User: A tryptophan sits just ahead of the active-site cysteines in this thioredoxin from Gammaproteobacteria. How does the starting antibody Fv engage it?

Target sequence: MTSPGDPSAHLIDVDLDGFQHEVLDASEVRPVLVDFWADWCAPCHALAPHLGRVVADLDGRIRLAKIEVDEGENMKLAGQYKLRGFPTVILFYRGVELGRFSGARSRREILDWLRIHLPDDLAGLAVS

Starting design: VH: QVQLQESGPGLVKPSQTLSLTCSFSGFSISTSGVIAGWIRQPSGKGLEWLAYIFGFGMEMYNPSLKSRLTISKDTSKNQVSLKITSVTAADTAVYFCARTYRAILDYWGQGTLVTVSS VL: DIQMTQSTSSLSASVGDRVTITCRASQRIYERLAWYQQKPGKAVKLLIYYADTLQSGVPSRFSGSGSGTDYTLTISSLQQEDFATYFCQQNYDYPGTFGQGTKLEIK

Folding the sequences together gives this model.
């Protein structure tokens, strides 16, 4: 159970079966950040709280989907998107990839990156 | 029954390329989520992780050795291979292959000794 | 690199003894710690993962514990087949680094 303003309200764990609905279809309504991560990846753990804070500050206007690559068949998604390392963050909007980055980033770096990669009519989402 | 078997040259001369092969049985390396890796143990020393390869083909290497290592897979033969270039006596070790899940090495081969000697 | 230290390189014990082997990480690893058993000429065997989870097929006399930087492997009643070398490995950051090993010898 989640409440408005709770970071977990705008963060969802996604697997291969849910990817179409929770990422691609959901991105028709609002941008979706996908965090491809692994438990054995210390930079992944360093990135996670910064992504969570960005999504919480935006109060659901951008959705965060977390994909743990070692779960289920999630390596198939890693192959489909040709990941070269972890973490990899991919921005989706209207069913298409708008950009990606790898490695840990600070909250400010994530917001600056979003401003660059969001369409002009959505770039205001990335202003604090 | 999952089994892994290393195959290697036994003896390699300095400056040559060491080639190792790991054969899997009882399991397919093309199965989703399977990651395979190589670990070595010099005589009287600890274990050193060298490289692993993801089911989808991404490769990861120990940074201290990365320039000399190549890992590859052949899914039709159910094999993973490792090459180490420009070997020296410091590369003398028992070499293990292992299957990994979440970087945990749940099945290992018996190991193959490789000696680098003139 | 995260350094893993097994301060005891060799430990002598008798069948039936309770044995504890320790492993220390150079930084917090959030229970991403595995224990392995190595015998000469045999495949290395996974015993414990995530610090305290017993691998399927491993006897219940083996257990793991720890948090933060300090981890232990315990054998509650040592059997003849348990004389081996034991390694810890952190699985928190690639490359997954190993402890130096603790050789468990018959007293």
């Amino acid at each position: 159970m989640t409440s408005p303003g709770d970071p977990s309200a705008h963060l969802i764990d996604v697997d291969l079966d849910g990817f179409q609905h929770e990422v691609l279809d959901a991105s028709e309504v609002r941008p979706v950040l996908v965090d491809f991560w692994a438990d054995w990846c210390a930079p992944c753990h360093a990135l996670a709280p910064h992504l969570g804070r960005v999504v919480a500050d935006l109060d659901g206007r951008i959705r965060l989907a977390k994909i743990e690559v070692d779960e289920g068949e999630n390596m198939k998604l890693a192959g489909q998107y040709k990941l070269r390392g972890f973490p990899t963050v991919i921005l989706f909007y209207r069913g298409v990839e708008l950009g990606r980055f790898s490695g840990a980033r600070s909250r400010r770096e994530i917001l600056d990156w979003l401003r660059i990669h969001l369409p002009d009519d959505l770039a205001g989402l990335a202003v604090s | 029954q999952v089994q892994l078997q290393e195959s290697g040259p036994g003896l390699v001369k300095p400056s040559q390329t060491l080639s190792l092969t790991c054969s899997f049985s009882g399991f397919s390396i093309s199965t989703s989520g399977v990651i395979a890796g190589w670990i070595r143990q010099p005589s009287g020393k600890g274990l050193e992780w060298l490289a692993y390869i993801f089911g989808f083909g991404m490769e990861m290497y120990n940074p201290s050795l990365k320039s000399r290592l190549t890992i590859s897979k052949d899914t039709s033969k159910n094999q993973v291979s490792l090459k180490i270039t420009s070997v020296t006596a410091a590369d003398t070790a028992v070499y293990f292959c292992a299957r990994t899940y979440r970087a945990i090495l749940d099945y290992w081969g018996q190991g193959t000794l490789v000696t680098v000697s003139s | 690199d995260i350094q893993m230290t097994q301060s005891t390189s060799s430990l002598s014990a008798s069948v039936g003894d309770r044995v504890t082997i320790t492993c220390r990480a150079s930084q917090r690893i959030y229970e991403r710690l595995a224990w392995y058993q190595q015998k000469p000429g045999k495949a290395v065997k996974l015993l414990i993962y995530y610090a305290d989870t017993l691998q399927s097929g491993v006897p219940s006399r083996f257990s793991g514990s720890g948090s933060g930087t300090d981890y232990t492997l315990t054998i509650s009643s040592l059997q003849q087949e348990d004389f081996a070398t034991y390694f810890c490995q952190q699985n928190y950051d690639y490359p997954g680094t190993f402890g130096q090993g603790t050789k468990l010898e018959i007293k």

Model: All structures and outcomes here are computed predictions, not measurements. Numbering is sequential along each chain, and antibody residues are labelled heavy or light.

That tryptophan, target Trp40, lies against heavy Phe54, Met60 and Ala103. Heavy Phe54, Phe56 and Met58 cover a neighboring patch around target Met75 and Phe86. Light Arg32 forms a salt bridge with target Asp39, as heavy Arg102 does with target Glu68 and Glu71.

User: What happens with heavy p.Ala103Lys plus light p.Asn91Met?

Model: Predicted binding is sharply reduced, so the start remains the working design. Heavy Ala103 rests against target Trp40, and light Asn91 grazes target Asp39 and Trp40. With both lengthened, the antibody cannot be placed reliably.

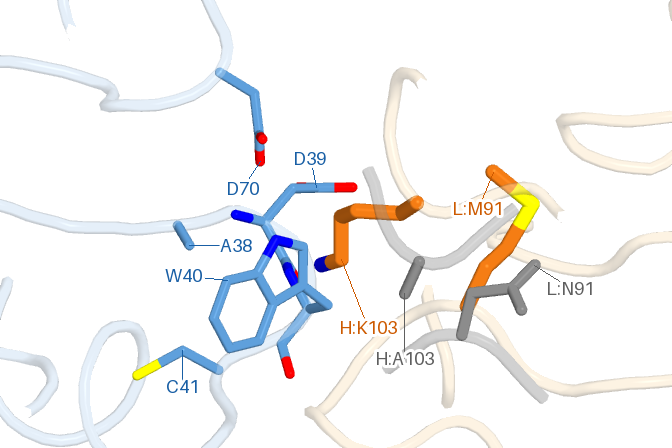
Heavy p.Ala103Lys and light p.Asn91Met overlaid on the earlier pose, with old side chains gray, new ones orange and target residues, including Asp39 and Trp40, blue. The close-ups each come from a single predicted structure, whose polar contacts are dashed; the text goes by what most predictions agree on, which may be fewer bonds.

User: And heavy p.Ala103Lys alone?

Model: It also falls far below the start in silico, with no dependable binding arrangement. The lysine is enough to cause the drop, perhaps because this version of CDR-H3 cannot accommodate a long, charged side chain beside target Trp40.

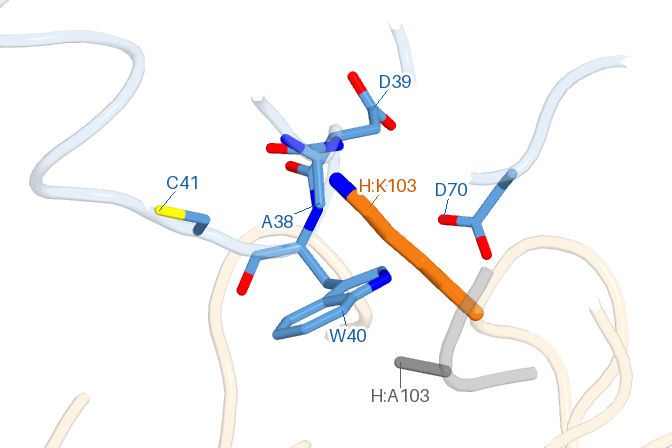
Heavy p.Ala103Lys overlaid near target Asp39, Trp40 and Asp70.

User: What about heavy p.Thr100Lys?

Model: The calculation strongly disfavors it, and the start stays. Heavy Thr100 has no consistent target contact and the variant's placement is uncertain, so contacts do not explain the result.

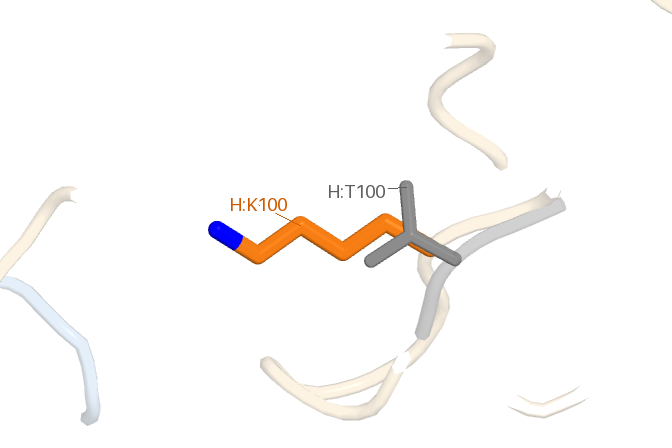
Heavy p.Thr100Lys overlaid on the earlier pose, with no target residue close enough to draw.

User: How does heavy p.Gly55Ser fare with light p.Tyr94Val?

Model: The pair outperforms the start in silico and becomes the working design. Light Tyr94 makes a backbone hydrogen bond with target Trp40, whereas valine packs against that residue, a plausible fit for a compact nonpolar group. Heavy Ser55 brushes target Met75, where glycine has no steady contact, and heavy Ser32 gains a hydrogen bond to that methionine's backbone. Neither mutation can be credited separately.

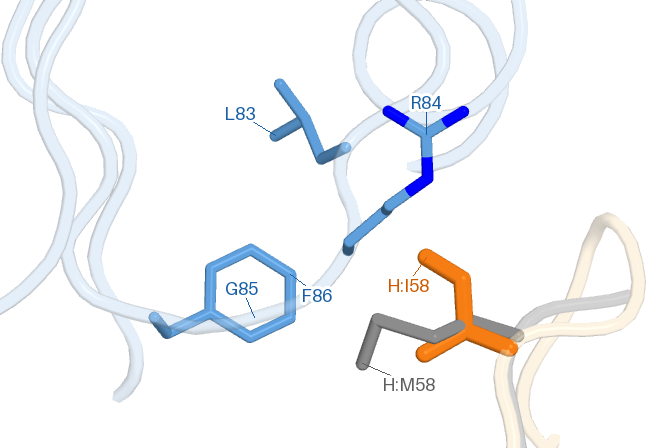
Heavy p.Met58Ile overlaid near target Arg84, Gly85 and Phe86.

User: Before that pair in the series comes heavy p.Met58Ile, made on the start. How does it compare?

Model: It is far less likely to bind than the start, by the model, and is dropped. Heavy Met58 lies along target Arg84, Gly85 and Phe86, while isoleucine yields no trustworthy complex. Branching near the backbone may prevent the close fit that flexible methionine achieves. Heavy p.Gly55Ser and light p.Tyr94Val are therefore the mutations carried forward.

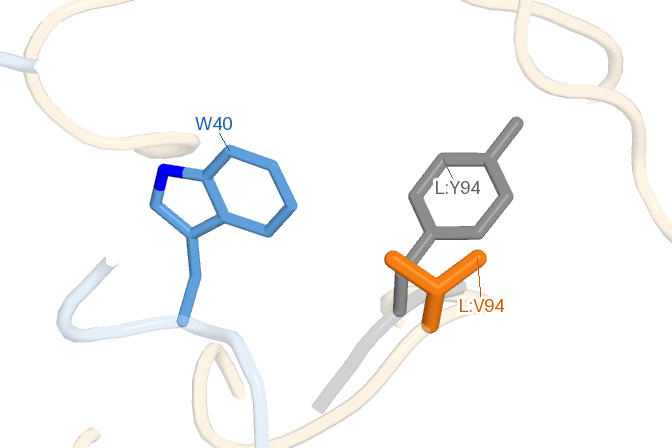
Light p.Tyr94Val beside target Trp40.

User: What do heavy p.Gly33Trp and p.Met58Val do to the working design?

Model: They greatly reduce predicted binding and are set aside. Heavy Gly33 only skims target Met75, so tryptophan may lack room, while valine shortens the side chain covering target Arg84 to Phe86. No reliable pose emerges, and either mutation could be responsible.

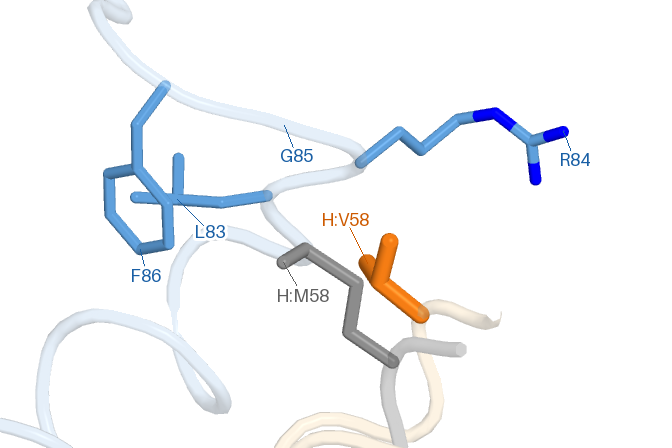
Heavy p.Met58Val overlaid near target Leu83 through Phe86.

User: What about heavy p.Ser55Leu?

Model: This design underperforms badly in silico, so serine stays. Heavy Ser55 makes only glancing contact with target Met75, and leucine leaves the complex unresolved. It may fit this CDR-H2 loop poorly, but the contacts offer no clear reason.

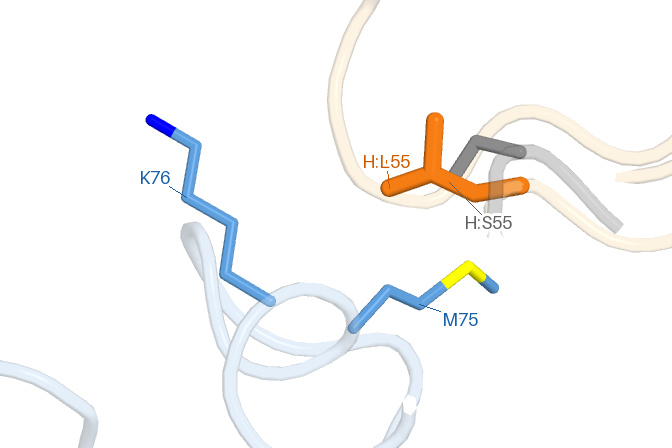
Heavy p.Ser55Leu overlaid near target Met75 and Lys76.

User: And heavy p.Thr100Lys on the current background?

Model: Here it is favored by the calculation and joins the working design. Unlike threonine, the lysine just reaches target Trp40. Meanwhile heavy Arg102 loses its salt bridge to target Glu68 and its packing against Asp70, and heavy Ala103 leaves target Trp40. Those changes hardly explain a gain, but the reversal shows that a mutation's effect depends on the surrounding sequence.

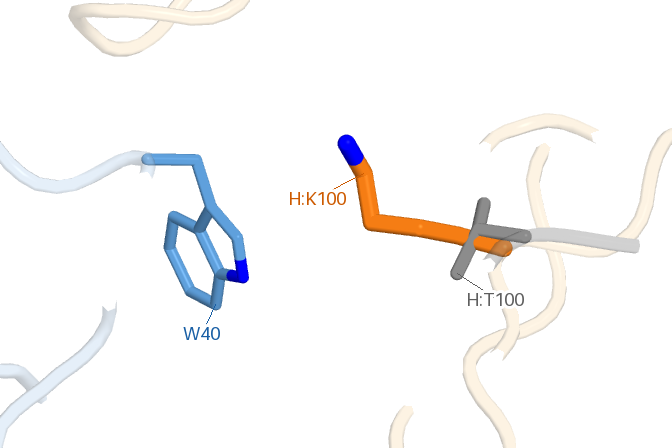
Heavy p.Thr100Lys beside target Trp40.

User: What follows from heavy p.Met58Glu with heavy p.Lys100Phe?

Model: Predicted binding drops steeply, and neither is kept. The model finds no convincing arrangement. Glutamate may be costly to bury where methionine meets target Gly85 and Phe86, though replacing the lysine near target Trp40 with a ring could also contribute.

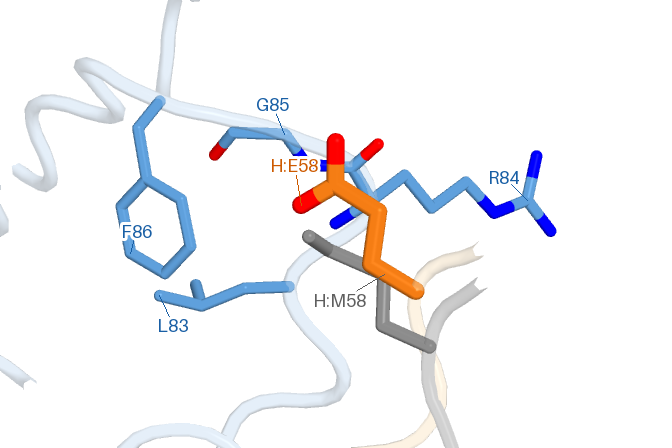
Heavy p.Met58Glu overlaid near target Arg84, Gly85 and Phe86.

User: How about heavy p.Ser32Ala with light p.Asp52Ser?

Model: Predicted binding is essentially unchanged, and the working design stands. Heavy Ser32 hydrogen-bonds to the backbone of target Gly72 and Met75 and leans on Glu73. Alanine gives up those bonds but packs against target Glu73 and Lys76, while heavy Lys100 settles against target Trp40, possibly compensating. Light position 52 has no steady target contact either way.

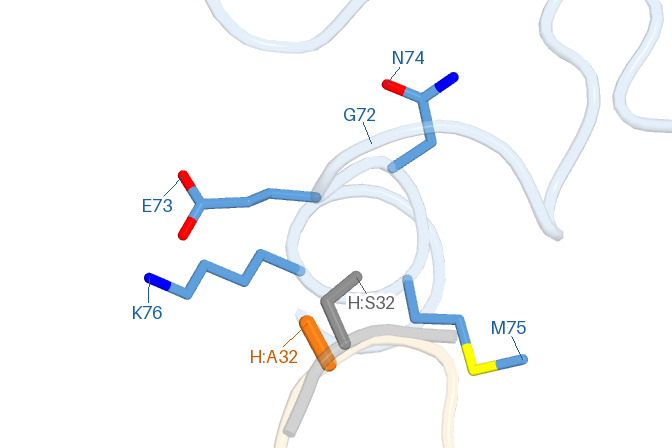
Heavy p.Ser32Ala beside target Gly72 through Lys76.

User: And heavy p.Ser32Gly?

Model: Glycine is disfavored by the calculation and is not retained. Serine's hydrogen bonds and packing give way to a faint touch on target Gly72. Heavy Lys100 again gains packing against target Trp40, so the contrast with alanine suggests that having a small side chain here helps, through contact or by limiting loop flexibility.

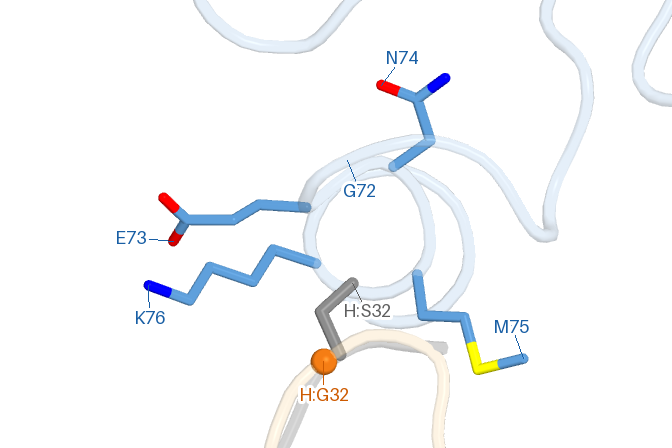
Heavy p.Ser32Gly beside target Gly72, Glu73 and Met75.

User: What does light p.Arg32Ala do?

Model: The model makes it much less likely to bind, so arginine stays. Alanine cannot form the salt bridge to target Asp39, and no well-defined complex remains. That charge pair probably anchors the light chain.

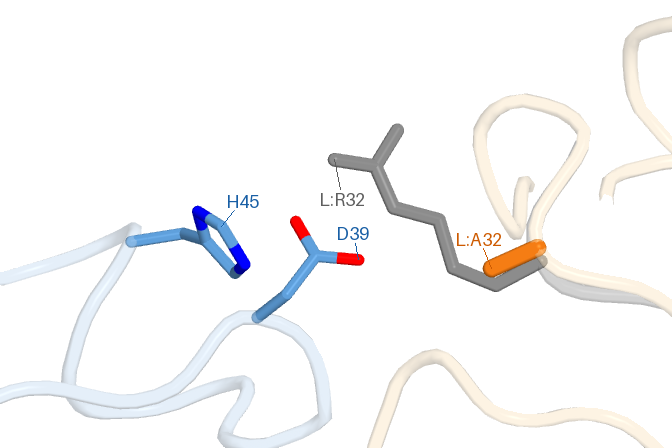
Light p.Arg32Ala overlaid near target Asp39 and His45.

User: What about heavy p.Met58Phe with light p.Asp93Thr?

Model: The pair is heavily disfavored by the calculation and is discarded. A rigid ring may not follow target Arg84 to Phe86 as methionine does, and threonine may disturb the contact of light Asp93 with target Ala42. The new pose is too uncertain to tell.

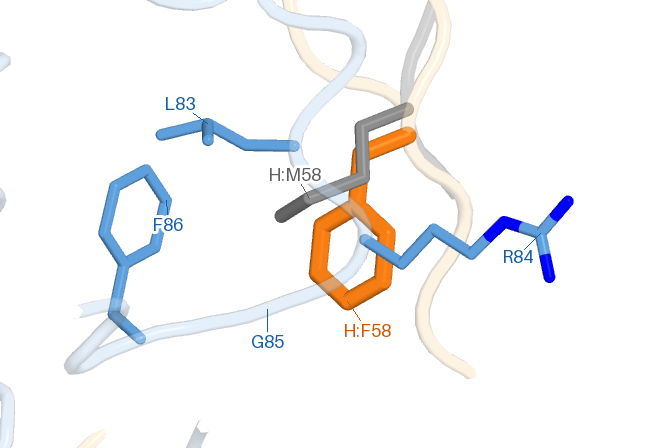
Heavy p.Met58Phe overlaid near target Leu83 through Phe86.

User: How do heavy p.Ala103Lys and light p.Asn91Met fare on the current background?

Model: Predicted binding is improved, and both enter the working design. Heavy Ala103 by now rests against target Asp70. Lysine keeps that contact, adds target Asp39 and forms salt bridges with Glu68 and Glu71, a natural match for this acidic patch. Light Met91, like asparagine, only grazes target Asp39 and Trp40.

Elsewhere, heavy Lys100 packs against target Trp40 and light Asp93 gains a hydrogen bond to the backbone of target Ala42. Heavy Ser32 trades its bond to target Gly72 for contact with Lys76. The intervening mutations may have repositioned CDR-H3 so that lysine fits, although this design does not isolate its contribution.

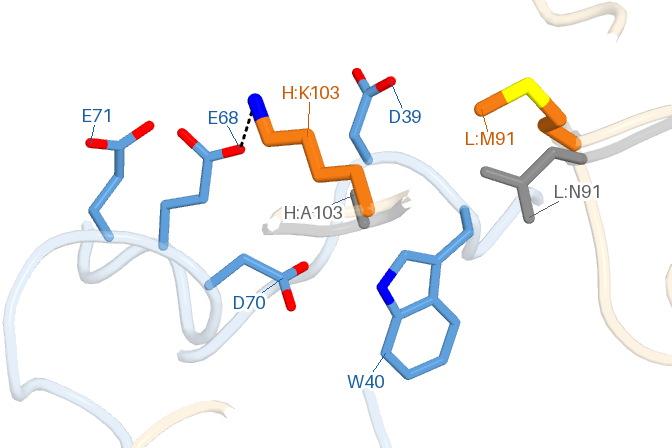
Heavy p.Ala103Lys and light p.Asn91Met with target Asp39, Trp40, Glu68, Asp70 and Glu71.

User: What happens with heavy p.Ser55Phe?

Model: It performs about the same in silico, so serine remains. The ring packs against target Met75 and Lys76, but heavy Ile35 loses its contact with that methionine, perhaps cancelling the gain. Heavy Ser32 switches from packing to hydrogen bonding with target Glu73. Since phenylalanine is tolerated on this background, size alone seems not to explain the leucine result.

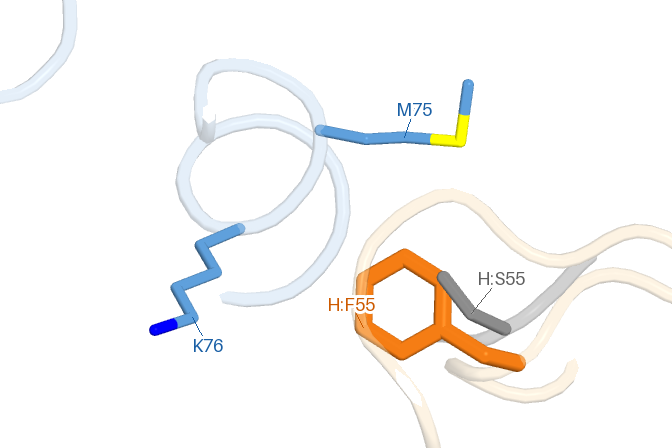
Heavy p.Ser55Phe beside target Met75 and Lys76.

User: And heavy p.Gly33Arg with heavy p.Phe56Asn?

Model: Binding becomes far less likely, by the model, and both are dropped. Heavy Phe56 covers target Met75, Ala78, Gly79 and Leu83, a nonpolar surface that asparagine probably suits poorly. Arginine might also crowd target Met75, which glycine scarcely touches. With no credible pose, the cause stays open.

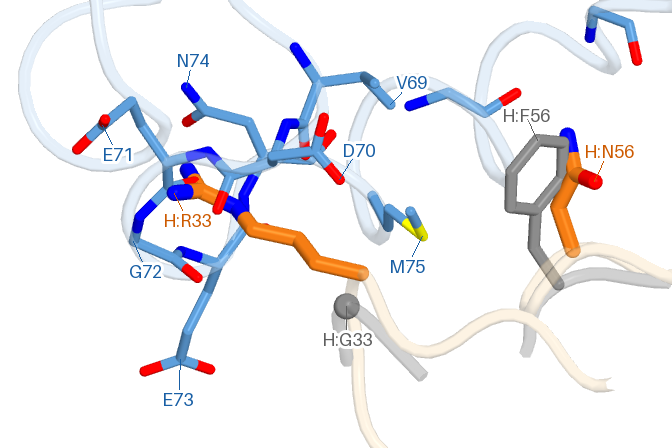
Heavy p.Phe56Asn and p.Gly33Arg overlaid near target Met75, Ala78 and Leu83.

User: What about heavy p.Ile35His with light p.Arg32Tyr?

Model: This design underperforms by a wide margin in silico and is not adopted. Histidine puts a polar ring where isoleucine meets target Met75, and tyrosine lacks the charge to pair with target Asp39. Either could account for the absence of a settled complex.

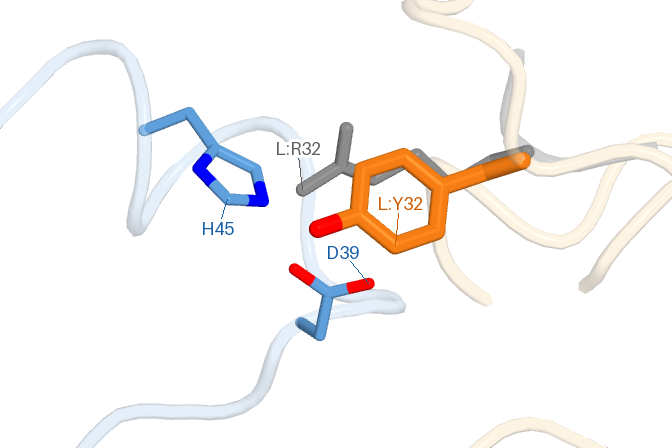
Light p.Arg32Tyr overlaid near target Asp39 and His45.

User: Which design comes out best overall?

Model: It carries heavy p.Gly55Ser, p.Thr100Lys and p.Ala103Lys with light p.Asn91Met and p.Tyr94Val. Its predicted binding is far better than the start's, and its interface is modelled with confidence.

Final design: VH: QVQLQESGPGLVKPSQTLSLTCSFSGFSISTSGVIAGWIRQPSGKGLEWLAYIFSFGMEMYNPSLKSRLTISKDTSKNQVSLKITSVTAADTAVYFCARKYRKILDYWGQGTLVTVSS VL: DIQMTQSTSSLSASVGDRVTITCRASQRIYERLAWYQQKPGKAVKLLIYYADTLQSGVPSRFSGSGSGTDYTLTISSLQQEDFATYFCQQMYDVPGTFGQGTKLEIK

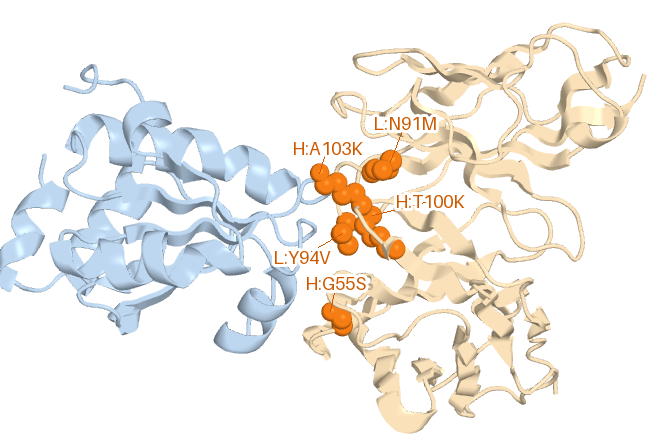
The whole final complex, with the target pale blue, the binder pale orange and side chains that differ from the start as orange spheres.

User: What does this target want from a binder?

Model: The predictions favor enclosing target Trp40 with heavy Phe54, Met60 and Lys100 and light Val94. The patch around target Met75 and Phe86 suits nonpolar partners: heavy Ile35, aromatic Phe54 and Phe56, and flexible, unbranched Met58. Positive charges complement the acidic edge, with light Arg32 facing target Asp39 and heavy Lys103 facing target Glu68 and Glu71. Light Tyr92 and Asp93 hydrogen-bond to the backbone around target Ala42, and heavy position 32 suits a small side chain better than glycine.

The calculation argues against replacing heavy Met58 or removing the charge of light Arg32. Bulk at heavy position 33 and polar residues at heavy 35 or 56 also look risky, though that evidence comes only from paired mutations. The lysines at heavy 100 and 103 depend on context: each is strongly disfavored in the starting sequence, yet both belong to the design the predictions favor most.